# Antibody Fv designs against a Nocardiopsis family I36 peptidase inhibitor

The target was a family I36 peptidase inhibitor from Nocardiopsis, or possibly one domain of it.

Target sequence: MSEVMRAAALTLGSAVLATALTSPPAHAQEPAAVEAAACSFYANSPYKSASKTVAARAGSSGCPNNWSFDVYLESSRWWGWARDSHVRWVGSSSRTLSAGCAGTHDHRLRIIGNNGAWTSGKTSSTVTLTC

Starting Fv, with heavy (HC) and light (LC) chains each numbered sequentially: VH: QVQLQQSGAELVKPGASVKLSCKASGYTFTGHRMYWVKQRPGQGLEWIGEIKTYTGNTNFNEKFKSKATLTVDKSSSTAYMQLSSLTSEDSAVYYCTRSGRGLYWGQGTLVTVSA VL: DIQMTQSPASLSVSVGETVTITCRASENILNDLAWYQQKQGKSPQLLVYAASNLADGVPSRFSGSGSGTQYSLKINSLQSEDFGSYYCQHYDGLSWTFGGGTKLEIK

The two are predicted to dock like this:
Amino acid sequence: MSEVMRAAALTLGSAVLATALTSPPAHAQEPAAVEAAACSFYANSPYKSASKTVAARAGSSGCPNNWSFDVYLESSRWWGWARDSHVRWVGSSSRTLSAGCAGTHDHRLRIIGNNGAWTSGKTSSTVTLTC
Amino acid sequence: QVQLQQSGAELVKPGASVKLSCKASGYTFTGHRMYWVKQRPGQGLEWIGEIKTYTGNTNFNEKFKSKATLTVDKSSSTAYMQLSSLTSEDSAVYYCTRSGRGLYWGQGTLVTVSA
Amino acid sequence: DIQMTQSPASLSVSVGETVTITCRASENILNDLAWYQQKQGKSPQLLVYAASNLADGVPSRFSGSGSGTQYSLKINSLQSEDFGSYYCQHYDGLSWTFGGGTKLEIK
């Protein structure tokens, strides 16, 4: 089996190929760039799902199985950000993370994608929640 | 490297006010909160309050809400605490300390109220 | 308001001994508990944050543990530089709360 190390922009492996390439103009096409644009992911802002529970949703869509995602539900502390919950998946999925909460802290959700060639991340808006 | 340099010892009379300073260096001053802590001789630590250095917003231990005023000067990276209506109960060492993981405390300022 | 009860208030021990100091919170604090060391005449220094994480530069003979409402600081093979006072601390997002302190003295 061949390992195709393509940036998601098209491609890289896939038969994007070409196949089809009847024509361009050119090389104005950018297979790799097009493949990268197909994989997307998000991290939504946290909310209270119960009186002592914070939750937040993240997902990925259009992502081949060479993408892995780590998602962290975090809360601010005087010493830094605590990682209150973590999930990991490969490819496309969506998950709701949750964690217990106490006191009044800022909360955020971070998603980090890695496809073997590069890493990309997104962070939700930060919200202050009282539990 | 992070440093918090506090102003020198104060000897003051009952009923007066004093303004203590905490000059920060080695980091982005407005990126971290500043906290103030009291310690009477031979006693434990008491939290006084905090200031968000970017906005100037404060939050206090209720015990100190009418005693302490917290301010900052962003241009000099300096936090201030004013203590008013001093009594012998205010004789203590006062520390500033910054948010974040690490050992970032000022060296303390001794205030002695002559009573 | 959350109350922090620290024990013992003082302890007289010899170099080389193992010491355990405890802190009890009045409600579940979800491991958001710090330990500080204060040597005579000096400012407090962070030892442990988030119940069990050692701060940078802290010797491995120190360890924190616990969950829920009960937490401990352990010092293995006590050294002469470890004498002083120890405090637990919690921050609930609005207020800091310190334990009453433990004075560790040379026997």
């Amino acid at each position: 089996m061949s390992e195709v190390m393509r940036a998601a922009a098209l491609t890289l492996g896939s038969a994007v190929l070409a196949t089809a390439l009847t024509s361009p103009p050119a090389h104005a096409q950018e297979p790799a760039a097009v493949e990268a644009a197909a994989c997307s992911f998000y991290a939504n802002s946290p909310y209270k799902s119960a009186s002592k529970t914070v939750a937040a949703r993240a997902g990925s869509s259009g992502c081949p199985n060479n993408w892995s995602f780590d998602v962290y539900l975090e809360s601010s502390r005087w010493w830094g950000w605590a990682r209150d919950s973590h999930v990991r998946w490969v490819g496309s999925s969506s998950r709701t993370l949750s964690a217990g909460c106490a006191g009044t802290h800022d909360h955020r959700l971070r998603i980090i994608g890695n496809n073997g060639a590069w890493t990309s991340g997104k962070t939700s808006s930060t919200v202050t929640l009282t539990c | 490297q992070v440093q918090l340099q506090q102003s020198g010892a104060e000897l003051v009379k009952p009923g007066a006010s004093v303004k203590l300073s905490c000059k920060a260096s080695g980091y982005t001053f407005t990126g971290h909160r500043m906290y103030w802590v009291k310690q009477r001789p031979g006693q434990g630590l008491e939290w006084i309050g905090e200031i968000k250095t970017y906005t100037g917003n404060t939050n206090f231990n209720e015990k100190f809400k009418s005693k302490a005023t917290l301010t900052v000067d962003k241009s000099s990276s300096t936090a201030y605490m004013q203590l008013s209506s001093l009594t012998s109960e205010d004789s203590a060492v006062y520390y500033c300390t910054r948010s974040g993981r690490g050992l970032y405390w000022g060296q303390g300022t001794l205030v002695t109220v002559s009573a | 308001d959350i109350q922090m009860t620290q024990s013992p208030a003082s302890l007289s021990v010899s170099v080389g001994e193992t010491v355990t100091i405890t802190c009890r919170a009045s409600e579940n604090i979800l491991n958001d508990l710090a330990w500080y060391q204060q040597k005579q005449g000096k400012s407090p220094q962070l030892l442990v944050y988030a119940a069990s994480n050692l701060a940078d530069g802290v010797p491995s003979r120190f360890s924190g543990s616990g969950s829920g409402t009960q937490y401990s600081l352990k010092i293995n093979s006590l050294q002469s530089e470890d004498f002083g006072s120890y405090y637990c601390q919690h921050y609930d997002g609005l207020s800091w709360t310190f334990g009453g302190g433990t004075k560790l003295e040379i026997k």

No experiment stands behind these structures or binding outcomes; all are predictions.

## 1. LC Ala50→Leu

LC Ala50, in CDR-L2, lay against target Trp79. With Leu swapped in, the design was predicted to bind much like the running best, at this point the starting Fv. Leucine met the same tryptophan and reached nothing new, which suggested that extra bulk fitted here but added little. Alanine stayed.

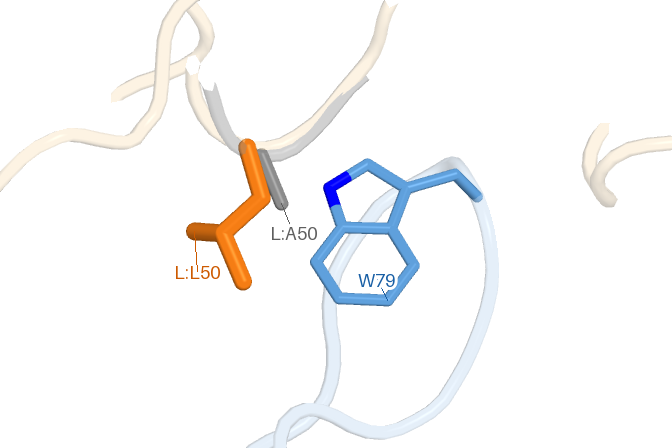
LC Ala50→Leu beside target Trp79, with the old side chain in gray, the new one in orange and the target in blue. These views use one predicted model apiece and draw its polar contacts as dashes; the text counts only contacts that most of the models share.

## 2. HC Arg101→Trp and LC Asn28→Trp

HC Arg101, in CDR-H3, rested on target Trp79 and shared a backbone hydrogen bond with it, while LC Asn28, in CDR-L1, only grazed target Ala102. When both became Trp, predicted affinity fell sharply. The complex could not be modeled reliably, so there were no new contacts to interpret. Either large ring may have been hard to accommodate, but their effects could not be separated, and neither was kept.

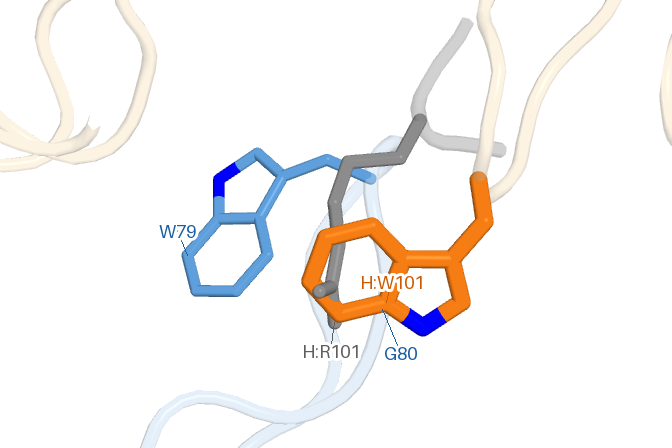
HC Arg101→Trp with target Trp79 and Gly80.

## 3. LC Leu30→Asp

LC Leu30, in CDR-L1, packed against the target loop residues Cys101 and Ala102. Relative to the running best, Asp greatly weakened the predicted association, and no dependable pose emerged. A short, charged side chain was probably a poor replacement for leucine on this nonpolar patch, where it would shed water with little in return. Leucine was retained.

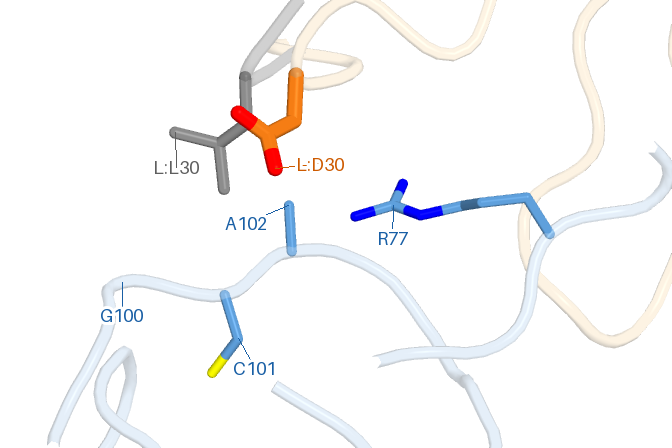
LC Leu30→Asp with target Arg77, Gly100, Cys101 and Ala102.

## 4. HC Thr53→Pro and LC Gln89→Met

HC Thr53, in CDR-H2, had no consistent contact with the target, and LC Gln89, in CDR-L3, just brushed target Trp78. Modeled together, Pro and Met appeared to enhance binding.

LC Met89 now packed against Trp78, while HC Pro53 still made no regular contact. A flexible, nonpolar thioether plausibly suited the indole ring better than an amide did. Proline might also have helped by stiffening its loop, however, and neither substitution was tried alone. Both were carried forward in the new running best.

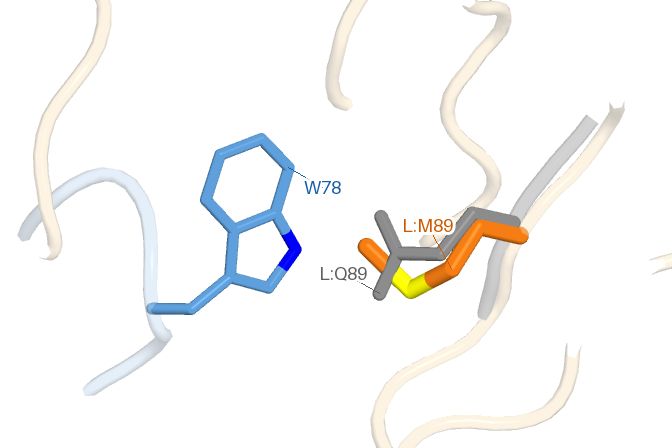
LC Gln89→Met beside target Trp78.

## 5. LC Tyr49→Ser

LC Tyr49, a framework residue just before CDR-L2, lay against both Trp78 and Trp79 of the target. With Ser swapped in, the design ended up a far weaker predicted binder that could not be placed on the target with confidence. Serine kept a hydroxyl but gave up the ring, so the broad aromatic surface was probably what the two tryptophans needed. Tyrosine stayed.

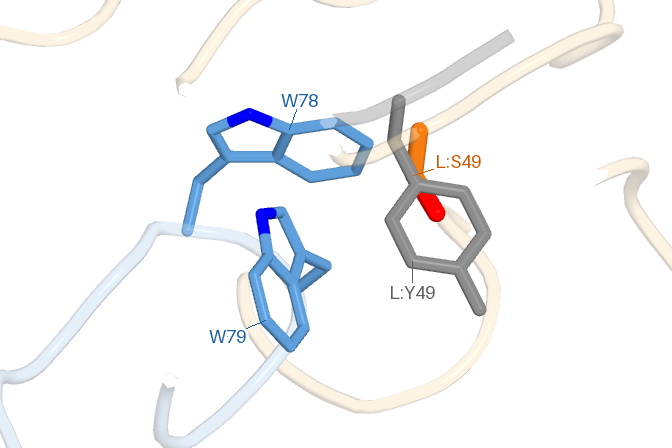
LC Tyr49→Ser with target Trp78 and Trp79.

## 6. LC Asn28→Arg

LC Asn28 sat at the edge of the interface, in faint contact with target Ala102. When it was changed to Arg, computed affinity held about steady. Arginine likewise only skimmed Ala102, and its length and charge were probably accommodated in solvent. The running best kept asparagine.

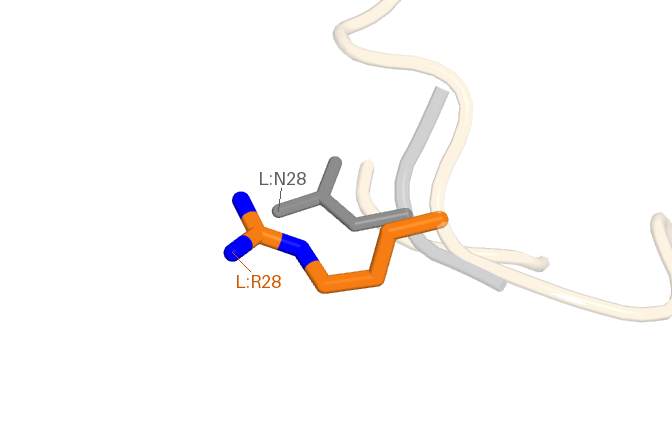
LC Asn28→Arg, with no target residue near enough to be drawn.

## 7. LC Tyr91→Ile and LC Asp92→Ile

In CDR-L3, LC Tyr91 packed against target Trp78, and the backbone of LC Asp92 hydrogen-bonded to that of target Thr104, a strand residue. Relative to the running best, the two isoleucines severely weakened the predicted association and left no trustworthy pose.

Losing the ring may have deprived Trp78 of support, or adjacent β-branched side chains may have distorted the loop that presented the backbone bond. The design could not distinguish these explanations, and both substitutions were dropped.

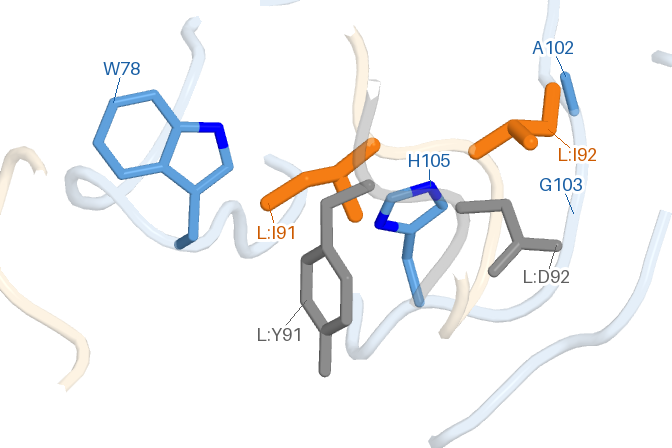
LC Tyr91→Ile and LC Asp92→Ile with target Trp78, Ala102, Gly103 and His105.

## 8. LC Leu30→His

In the running best, LC Leu30 covered target Gly100 as well as Cys101 and Ala102. The substitution modeled here was His, and it appeared to impair binding severely, with no reliable placement of the Fv. Histidine is much closer to leucine in size than aspartate is, but it is flat and polar. Together, the two results suggested that this patch preferred an aliphatic partner, and leucine remained.

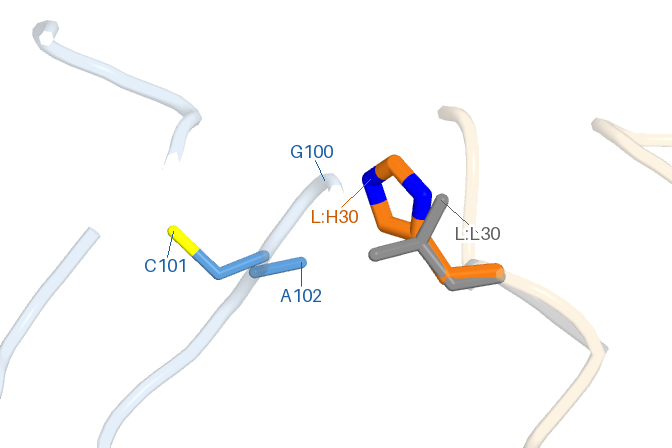
LC Leu30→His with target Gly100, Cys101 and Ala102.

## 9. LC Leu94→Ile

LC Leu94, in CDR-L3, rested on target Thr104. Swapping in Ile gave a design expected to bind about as well as the running best. The isomer made the same contact, so the position of the branch apparently mattered little against this threonine. The substitution was not adopted.

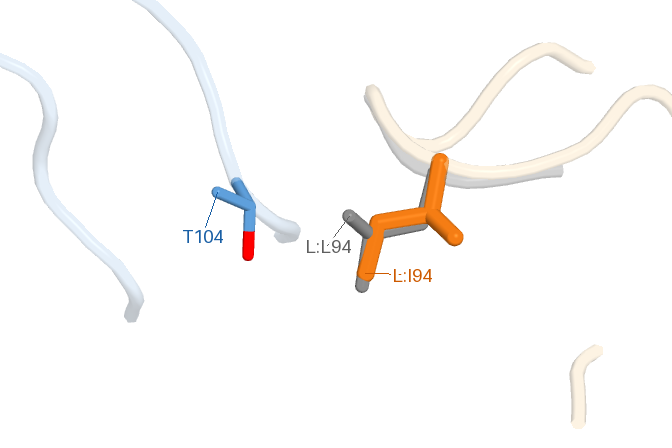
LC Leu94→Ile beside target Thr104.

## 10. HC Arg101→Asn

HC Arg101 lay along target Trp79 in the running best. When it was replaced with Asn, predicted affinity fell. Asparagine made only glancing contact with Trp78 and Trp79, and a new backbone hydrogen bond between HC Gly100 and target Trp79 evidently did not compensate. Arginine's long chain and flat, charged tip probably suited the indole better than a short amide did, and it was kept.

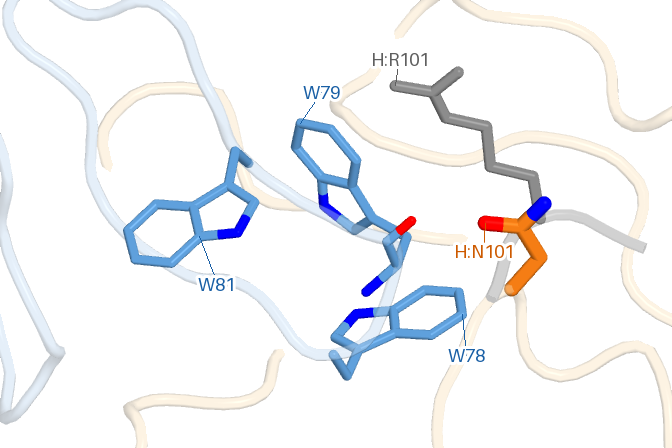
HC Arg101→Asn with target Trp78, Trp79 and Trp81.

## 11. LC Tyr91→Trp

LC Tyr91 had a single packing partner, target Trp78. Relative to the running best, Trp strengthened the predicted association.

The larger ring kept Trp78 and also reached target Arg77 and His105, both on strands. Elsewhere, HC Arg101 gained a hydrogen bond to the backbone of target Trp79. An indole offers a wide face to aromatic and cationic neighbors, and bridging three of them was the likely source of the gain. That reading also fitted the loss in design 7, where the ring was removed as part of a double substitution. This design became the running best.

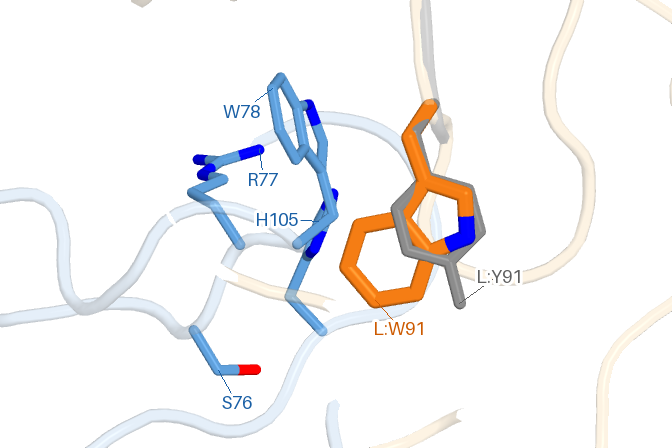
LC Tyr91→Trp with target Ser76, Arg77, Trp78 and His105.

## 12. HC Ser99→Ile

HC Ser99, in CDR-H3, scarcely reached target Trp78. The design modeled with Ile in its place appeared to bind more strongly.

Isoleucine packed against Trp78, and LC Trp96 came into contact with it too. In exchange, HC Gly100 lost its backbone hydrogen bond to Trp78, LC Ala34 no longer packed against that residue, and HC Arg101 eased off target Trp79. A better nonpolar fit around Trp78 seemed to outweigh these losses. HC Ile99 was carried into the new running best.

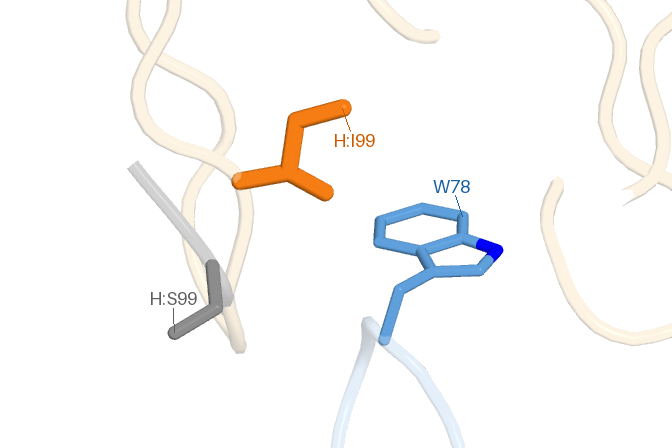
HC Ser99→Ile beside target Trp78.

## 13. HC Arg101→Trp and LC Ala34→Ile

By this stage, HC Arg101 had only slight contact with target Trp79, as did LC Ala34, in CDR-L1, with target Trp78. With Trp and Ile swapped in, the design ended up a much weaker predicted binder.

The pose shifted. HC Trp101 packed against target Gly80 and Trp81 and formed a backbone hydrogen bond with Trp78, while LC Ile34 and HC Leu103 both met Trp78. These added contacts did not explain the loss, although the extra bulk may have displaced a better arrangement. HC Trp101 had now appeared in two much poorer designs, but never alone, so its responsibility remained uncertain. Neither substitution was kept.

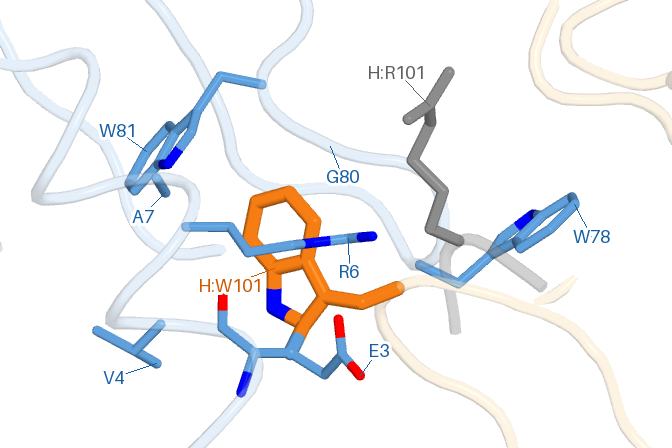
HC Arg101→Trp, with the old binder overlaid on the new pose and target Glu3, Val4, Arg6, Ala7, Trp78, Gly80 and Trp81 drawn.

## 14. LC Asp92→Asn

LC Asp92 held target Thr104 through a hydrogen bond between their backbones. When it became Asn, computed affinity stayed about the same. The bond survived, as expected for a similarly shaped residue at a main-chain contact, and the negative charge seemed dispensable. The running best was unchanged.

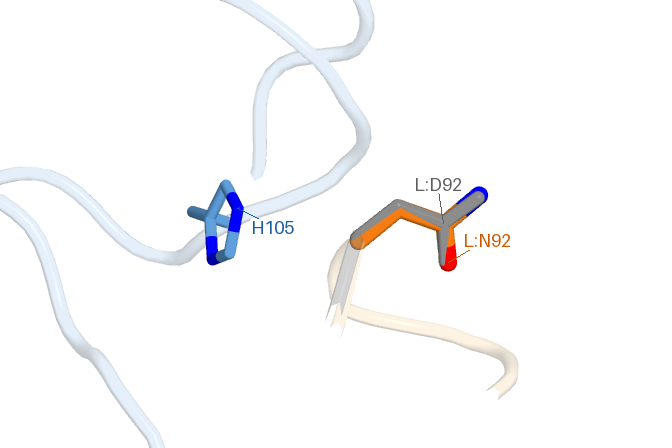
LC Asp92→Asn near target His105.

## The best design and what the target wants

Design 12 was the best overall, carrying HC Thr53→Pro, HC Ser99→Ile, LC Gln89→Met and LC Tyr91→Trp. It was predicted to bind far better than the starting Fv, although its modeled interface was only moderately certain.

Final sequence: VH: QVQLQQSGAELVKPGASVKLSCKASGYTFTGHRMYWVKQRPGQGLEWIGEIKPYTGNTNFNEKFKSKATLTVDKSSSTAYMQLSSLTSEDSAVYYCTRIGRGLYWGQGTLVTVSA VL: DIQMTQSPASLSVSVGETVTITCRASENILNDLAWYQQKQGKSPQLLVYAASNLADGVPSRFSGSGSGTQYSLKINSLQSEDFGSYYCMHWDGLSWTFGGGTKLEIK

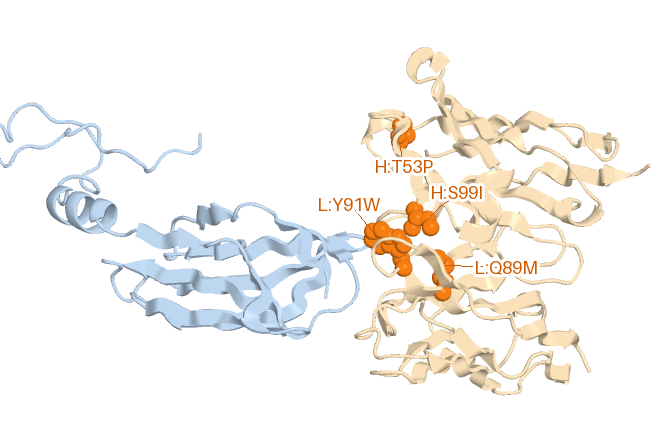
The whole final complex, with the target in pale blue, the binder in pale orange and the side chains that differ from the start as orange spheres.

Above all, the predictions favored a nonpolar enclosure for the target's loop residue Trp78, formed by HC Ile99 and LC Leu46, Tyr49, Trp91 and Trp96. They favored a large aromatic at LC 91 that also reached target Arg77 and His105, an aliphatic side chain at HC 99, and a ring at LC 49 spanning Trp78 and Trp79. LC Met89 and HC Pro53 were supported only as a pair, and neither was among the final model's main contacts.

Around that core, the models favored leucine at LC 30 against target Cys101 and Ala102, and either Leu or Ile at LC 94 against target Thr104. Asp and Asn both preserved the backbone bond from LC 92 to Thr104. LC Asp32 formed a salt bridge with target Arg77 and a hydrogen bond to Trp79 in both the starting and final models, which argued for an acid there, though it was never varied. LC Leu50 and LC Arg28 were tolerated without predicted benefit.

The predictions argued against polar or charged replacements at LC 30, a small side chain at LC 49, paired isoleucines at LC 91 and 92, and Asn in place of HC Arg101. Less certainly, they also disfavored Trp at HC 101, whether combined with LC Trp28 or LC Ile34.